Client: An arginine on my target sits beside a cluster of phenylalanines, with an aspartate-bearing loop nearby. The protein is a winged helix-turn-helix transcriptional regulator from Sphingobium, or possibly one domain of it.

Target sequence: MSLEMREWSRGSDTAGRDDNWPFIGSGIKTSAGTRMQGDSRQILAEKVQRFCALRQDGFDGIIHDAPFNLLIDMFLSECKGRRVSVGDACLASRAPQTTALRAIQMLVDDGTIERVGDASDNRRKLLLLTAKGREQIVRFIDRFAALGGF

Starting minibinder: SSIIRELIKFASILARMLEELIEEIIDADEDEDATKDKIFELIILSNAYINTAKEIIILIKKEIKEQ

This is the structural model for those sequences.
């Protein structure tokens, strides 16, 4: 059941074609035609992620920043076709493991991300953005760009 | 320093995003779930702003002390 969501079965391999990725539609811009991975949203999200990394000194117990860091990284991972394990998410949050796990649970409870699993335990511990979560991140990136972000 | 300048730019944009989101919440006549979603976003952005401001202050104090 759940492996079919992970197998990207549309290509018989792991998303062998990018033309059917729903969020790659942003990389295929309506204005000027097709853009593969150099989406302007991806570039801006990378800049935001670098700014978040600059705030490392003296931060402890920054639980709410862990959700923000995680969402940015999950968006970037989708842009790049990368799987996100719980372990990957903890590293991306830039917080201690217990804080990161709590942020993951907060985002799951809010419906922003979801856990994907099957009978294979490790494969079922992957995280995906929901449509709601993707909308939130895209909205953030678009507002950031409109306000002269970077 | 250039790091401080970049963080100030980042913080200023976050502050403007917060202002816009607050106005959106005040002006919207939406159901409880839609309002909760926007408040959740507001909390996340507010913490990002506060933590960016903290880092700016820490870095400025470091530069003053090292002069």
């Amino acid at each position: 059941m759940s492996l079919e969501m992970r197998e990207w079965s549309r290509g018989s391999d792991t998303a062998g074609r990018d033309d059917n990725w729903p969020f790659i539609g942003s990389g295929i811009k309506t204005s000027a035609g097709t853009r593969m991975q150099g989406d302007s949203r991806q570039i801006l999200a990378e800049k935001v992620q670098r700014f978040c990394a600059l705030r490392q000194d003296g931060f402890d117990g920054i639980i709410h920043d862990a959700p923000f860091n995680l969402l940015i990284d999950m968006f970037l991972s989708e842009c790049k076709g990368r799987r996100v394990s719980v372990g990957d998410a903890c590293l991306a949050s830039r917080a201690p493991q217990t804080t990161a796990l709590r942020a993951i649970q907060m985002l799951v409870d809010d419906g922003t991300i979801e856990r994907v699993g099957d009978a294979s335990d490790n494969r079922r511990k992957l995280l995906l953005l929901t449509a709601k979560g993707r909308e939130q991140i895209v909205r953030f990136i678009d507002r950031f760009a409109a306000l002269g972000g970077f | 320093s250039s790091i401080i300048r970049e963080l100030i730019k980042f913080a200023s944009i976050l502050a403007r995003m917060l202002e816009e989101l607050i106005e959106e919440i005040i002006d919207a006549d939406e159901d409880e779930d839609a309002t909760k979603d926007k408040i959740f976003e507001l909390i996340i952005l507010s913490n990002a702003y506060i933590n960016t401001a903290k880092e700016i202050i820490i870095l400025i104090k470091k530069e003053i002390k090292e002069q």

Consultant: That is the target's Arg55, which faces the binder's second helix, while the first helix lies against the target's Phe51, Phe140 and Phe144. Every structure here, and every gain, loss or tie, is a computed estimate rather than a measurement. Each round is compared with the reference, meaning the best design so far.

Client: What about Arg16Ala/Leu45Lys? Arg16, in the first helix, rests on the target's Leu147, and Leu45, in the second, on its Phe140.

Consultant: The pair is predicted to weaken binding sharply, and no reliable pose emerges. A charge against an aromatic ring could be costly, as could shortening Arg16, but the effects can't be separated.

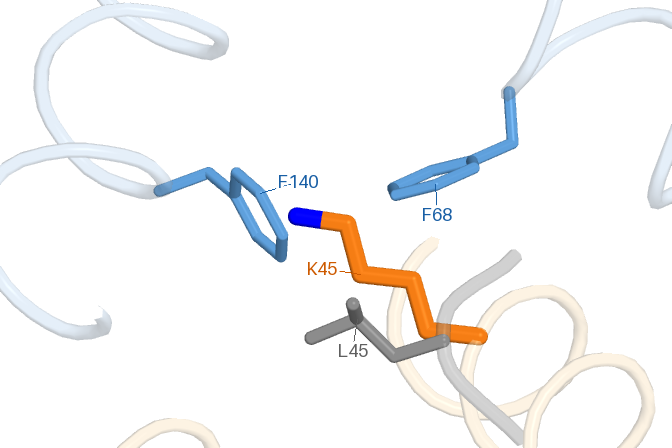
Leu45Lys overlaid on the earlier pose near the target's Phe68 and Phe140, with the old side chain gray, the new one orange and target residues blue. Dashes in these pictures mark polar contacts in a single prediction; only those that persist from model to model count as bonds in the text.

Client: And Met17Trp? This first-helix methionine nestles among the target's Phe140, Arg143, Phe144 and Leu147.

Consultant: Expect it to hurt badly. The complex can't be modelled with confidence, probably because a rigid double ring overfills a space that suits a flexible chain.

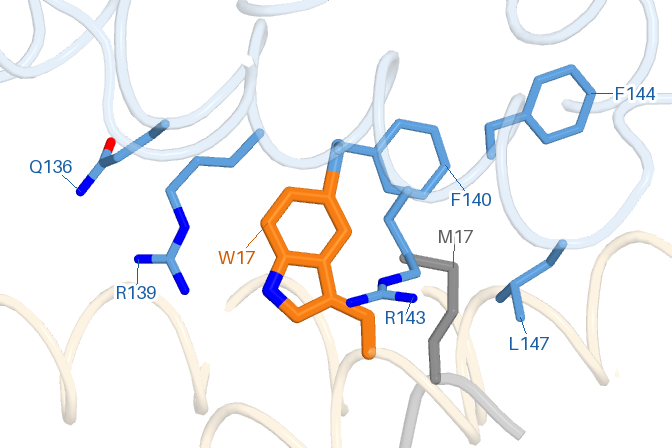
Met17Trp beside the target's Phe140, Arg143, Phe144 and Leu147.

Client: Next door is Leu18Ile. The leucine has no consistent contact with the target.

Consultant: Predicted binding is essentially unchanged. Isoleucine makes no consistent contact either, so the target presumably can't tell them apart. The starting design stays the reference.

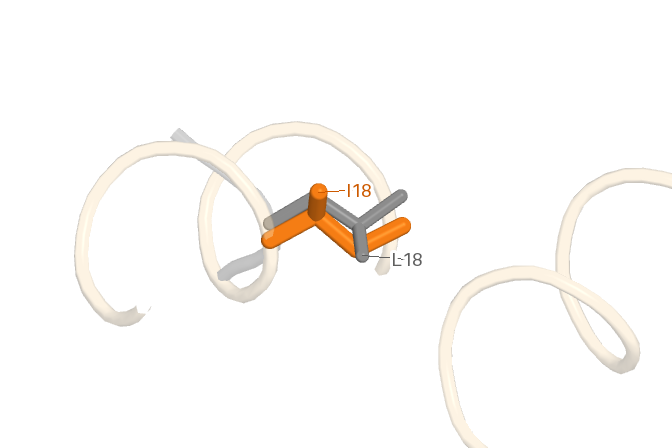
Leu18Ile, with no target residue near enough to draw.

Client: How about Asn51Ala/Lys54Met in the second helix? Asn51 hydrogen-bonds to the target's Asp65, and Lys54 grazes its Phe59.

Consultant: That outperforms the start in silico and becomes the reference. Ala51 still touches Asp65, without the hydrogen bond, while Met54 and the binder's Ile50 meet the target's Ile63. Farther off, the binder's Phe10 trades the target's Phe150 for Cys52. Nonpolar contact with the loop may outweigh the lost bond, though neither change can be credited alone.

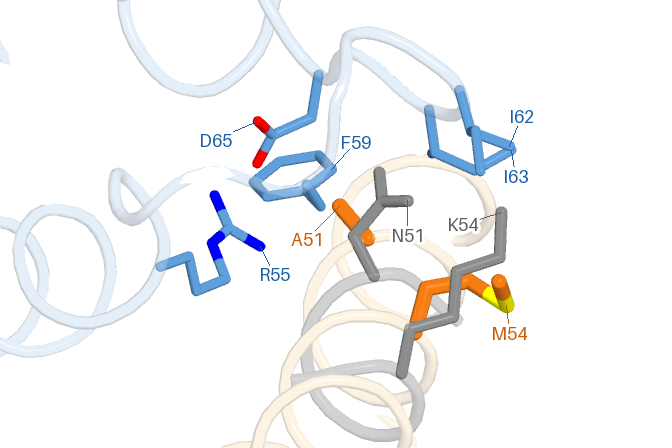
Asn51Ala/Lys54Met near the target's Phe59, Ile63 and Asp65.

Client: Then Phe10Tyr? That first-helix ring sits against the target's Val48, Phe51, Cys52 and Phe144.

Consultant: It is expected to reduce affinity severely. Tyrosine keeps three of those partners but loses Cys52, and the binder's Ile13 slips off the target's Gly148 and Phe150. The greasy pocket likely has neither room nor a hydrogen-bond partner for a hydroxyl.

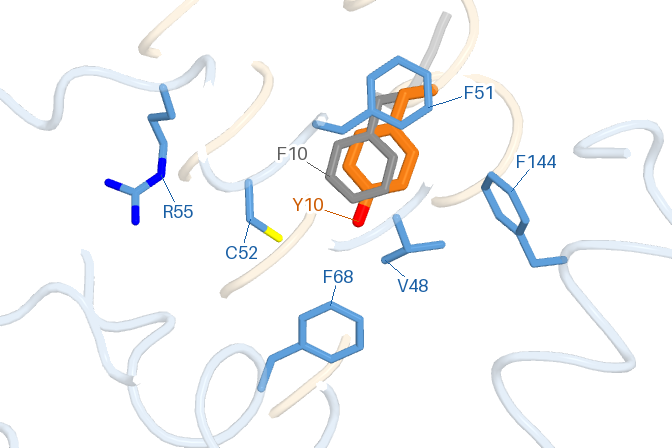
Phe10Tyr among the target's Val48, Phe51, Cys52 and Phe144.

Client: What of Ile3Arg/Leu21Ser, both in the first helix? Ile3 leans on the target's Leu54, and Leu21 just brushes its Arg143.

Consultant: Together they are expected to hurt. Yet Arg3 hydrogen-bonds to the backbone of Leu54, and Ser21 to Arg143. Exposed hydrogen bonds compete with water, so they may not repay the loss of two hydrophobic side chains.

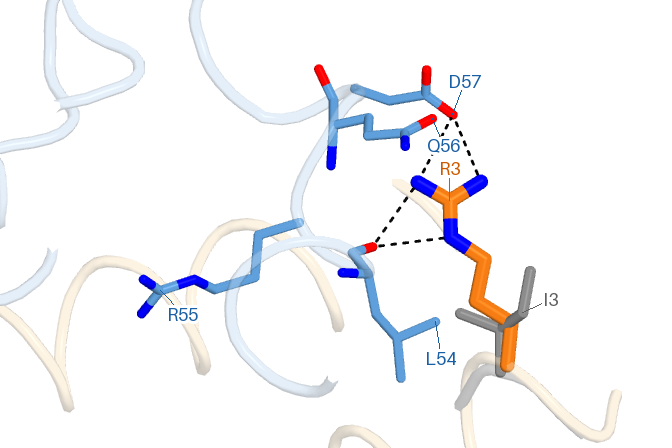
Ile3Arg near the target's Leu54, Arg55 and Asp57.

Client: And Leu14Val? This first-helix leucine lies against the target's Phe140.

Consultant: The prediction is weaker binding. Valine has no stable contact with the target, and the neighboring Phe10 and Ile13 shift their packing. It seems too short to reach the ring.

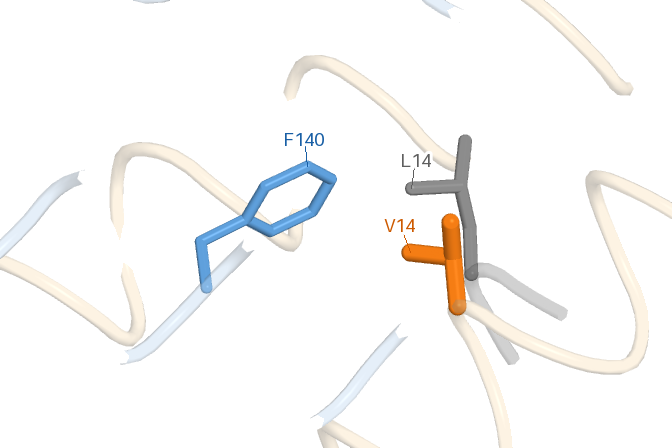
Leu14Val opposite the target's Phe140.

Client: Consider Phe10Leu/Leu21Ile. Phe10 occupies the pocket you described, and Leu21 skims the target's Arg143.

Consultant: This underperforms by a wide margin in silico. Leu10 touches the target's Phe144 and Phe150 but loses Val48, Phe51 and Cys52, while Ile21 still only skims Arg143. An underfilled pocket is the likelier cause, although the changes come together.

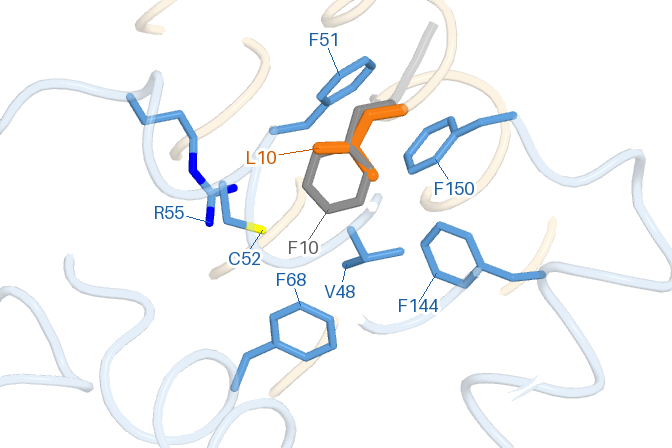
Phe10Leu near the target's Val48, Phe51, Phe144 and Phe150.

Client: What does Glu55Gln do? The binder's Glu55, in the second helix, rests on the target's Arg55, close to its similarly charged Asp57.

Consultant: Expected affinity hardly moves. Glutamine keeps the contact with Arg55 and removes the like-charge pairing, so relieving that repulsion alone apparently buys little.

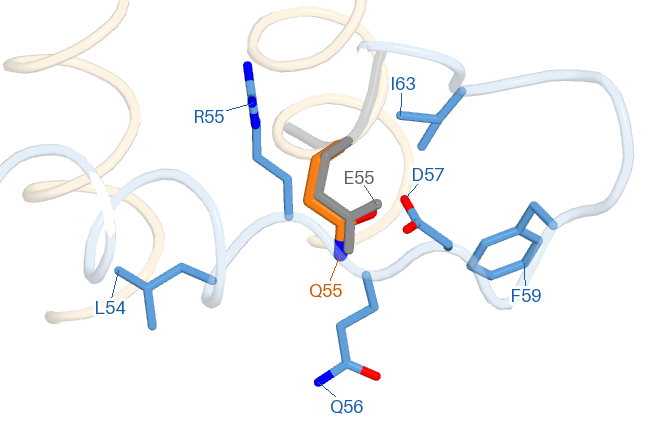
Glu55Gln near the target's Arg55 and Asp57.

Client: And Ile3Met/Glu55Ile? The old residues touch the target's Leu54 and Arg55, respectively.

Consultant: Binding is predicted to weaken. Met3 stays on Leu54, and Ile55 contacts the target's Arg55 and Phe59, while the binder's Phe10 swaps Cys52 for Phe150. These contacts don't clearly explain the loss.

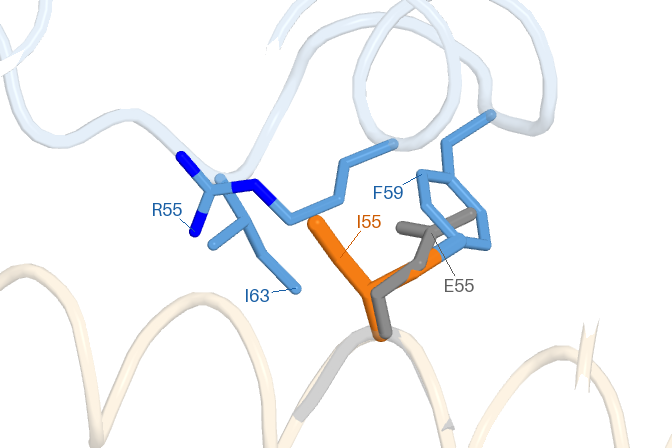
Glu55Ile near the target's Arg55, Phe59 and Ile63, with the old binder overlaid on the new pose.

Client: What about Ile3Glu/Leu45Lys? Ile3 sits on the target's Leu54, and in this reference Leu45 touches both its Phe68 and Phe140.

Consultant: A steep drop in affinity is expected, with no dependable pose. Both changes put charges against nonpolar surface. Leu45Lys now appears in two such collapses, which casts suspicion on it without isolating it.

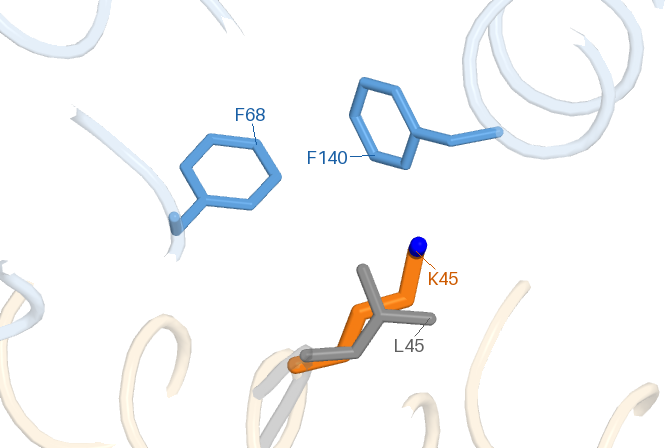
Leu45Lys overlaid on the earlier pose beside the target's Phe68 and Phe140.

Client: Then Ala48Ser, in the second helix? The alanine touches the target's Phe68, and its backbone hydrogen-bonds to the target's Arg55.

Consultant: This is predicted to strengthen binding, so it joins the reference. Those contacts give way to a hydrogen bond from Ser48 to the target's Asp65, and the binder's Asn47 now bonds to Asp65 and the backbone of His64. A small hydroxyl seems to suit the carboxylate and help seat the helix against the loop.

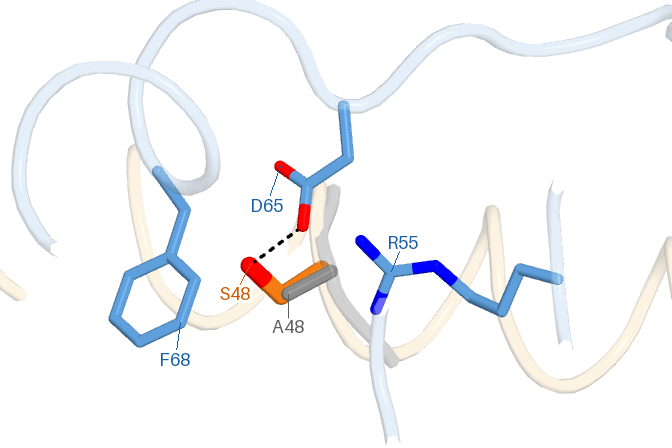
Ala48Ser near the target's Arg55, Asp65 and Phe68.

Client: How does Arg16Lys fare? Arg16 now both rests on the target's Leu147 and hydrogen-bonds to its backbone.

Consultant: It underperforms the reference in silico. Lysine keeps the packing and the charge but loses the hydrogen bond, suggesting that arginine's longer reach and broad guanidinium group matter.

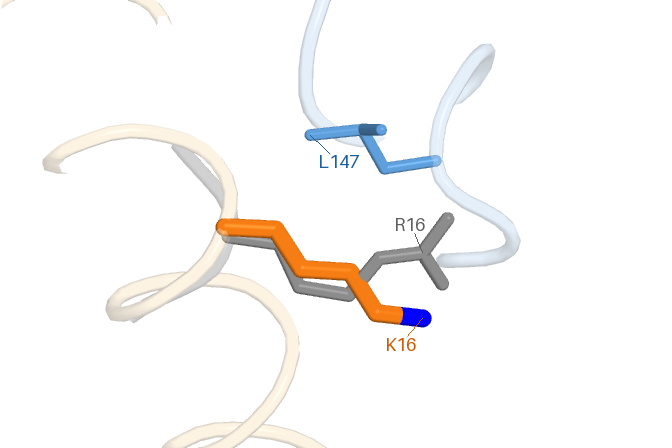
Arg16Lys beside the target's Leu147.

Client: And Glu20Gln, one helical turn along? Glu20 also lies on the target's Leu147.

Consultant: The predictions put it about level, and the reference stands. Glutamine touches Leu147 too, so the contact probably depends on shape more than charge.

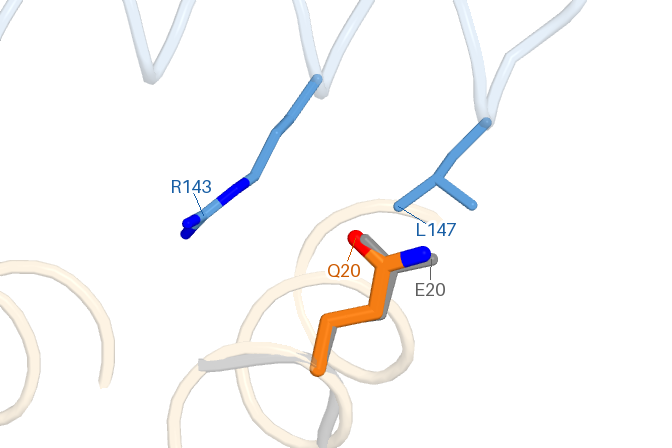
Glu20Gln near the target's Arg143 and Leu147.

Client: What about Met17Phe/Glu20Gln? Both old residues touch the target's Leu147, and Met17 also meets its Phe140, Arg143 and Phe144.

Consultant: That is expected to hurt greatly, leaving no trustworthy pose. Since Glu20Gln alone is neutral, the evidence points to Phe17. As with tryptophan, a stiff ring probably can't fit where methionine bends.

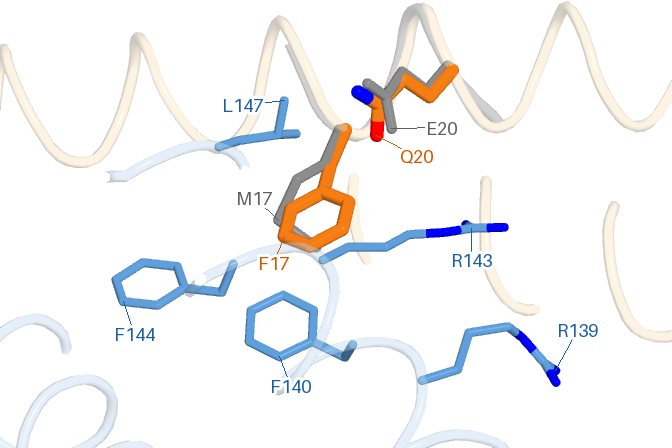
Met17Phe/Glu20Gln overlaid on the earlier pose near the target's Phe140, Arg143, Phe144 and Leu147.

Client: And Met54Ala/Glu55Arg? Met54 lies on the target's Ile63, and Glu55 on its Arg55.

Consultant: The pair is expected to enhance affinity and becomes the reference. Ala54 still touches Ile63. The binder's new arginine forms a salt bridge with the target's Asp60, hydrogen-bonds to the backbone of the target's Arg55 and Gln56, and lies along that Arg55 and Ile63. A long cation plausibly suits this acidic loop, and alanine may make room for it, but their shares are unknown.

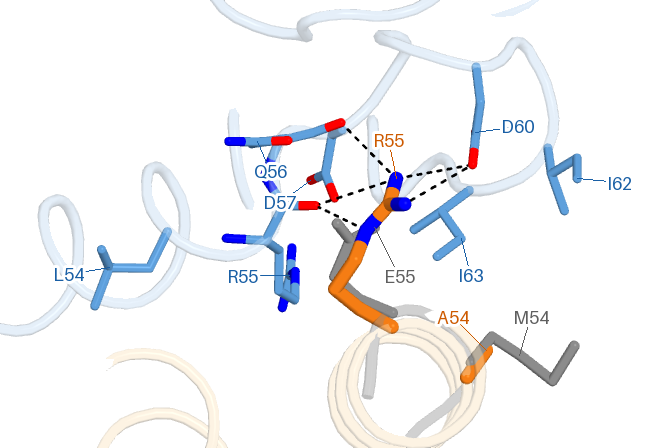
Met54Ala/Glu55Arg near the target's Arg55, Gln56, Asp60 and Ile63.

Client: What about Ile3Arg by itself? In this reference, Ile3 only grazes the target's Leu54.

Consultant: Affinity is expected to fall. Arg3 packs against Leu54 and bonds to its backbone, but the binder's Phe10 loses the target's Val48, and the binder's Arg55 loses Gln56 and Ile63. The new bond may come at the price of a poorer fit elsewhere.

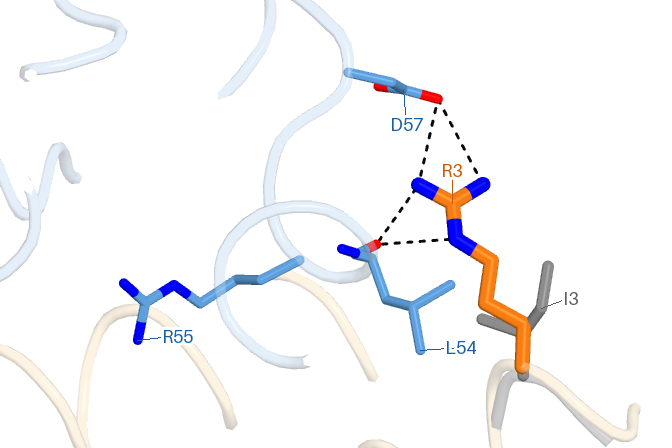
Ile3Arg beside the target's Leu54, Arg55 and Asp57.

Client: So which design comes out best?

Consultant: The one carrying Ala48Ser/Asn51Ala/Lys54Ala/Glu55Arg relative to the start, which it far outperforms in silico, with a confidently modelled interface.

Final sequence: SSIIRELIKFASILARMLEELIEEIIDADEDEDATKDKIFELIILSNSYIATAARIIILIKKEIKEQ

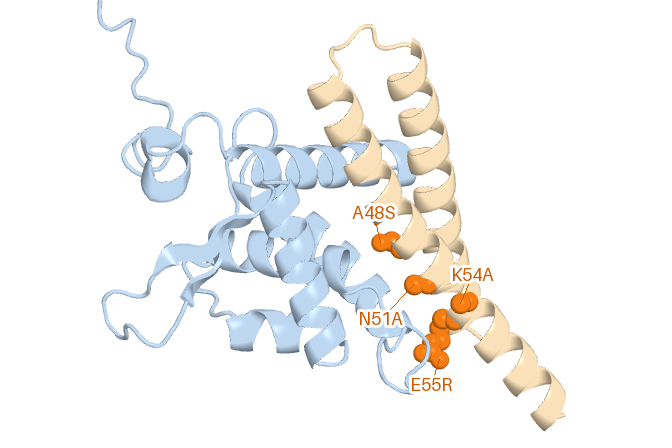
The final complex, with the target pale blue, the binder pale orange and side chains that differ from the start as orange spheres.

Client: What does this target want from a binder?

Consultant: The predictions favor a closely fitted hydrophobic core. The binder's Phe10 fills the pocket by the target's Val48, Phe51, Cys52 and Phe144, with Leu14 and Leu45 on the target's Phe140 and flexible Met17 alongside. Arginine at binder position 16 reaches the backbone of the target's Leu147. The binder's Phe40 and Ile44 add packing, and its Glu24, Asp37 and Glu41 form salt bridges, though none of these five is varied here.

The predicted gains all arise along the target's loop around Asp60, Ile63 and Asp65. There the favored binder has serine at 48, alanines at 51 and 54, and arginine at 55, with only serine's contribution isolated. Binder positions 18 and 20 tolerate the conservative changes tried.

The predictions argue against aromatic rings at binder position 17, tyrosine at 10, valine at 14, lysine at 16 and arginine at 3. Leucine at 10 and lysine at 45 also look unfavorable, though each appears only in paired changes.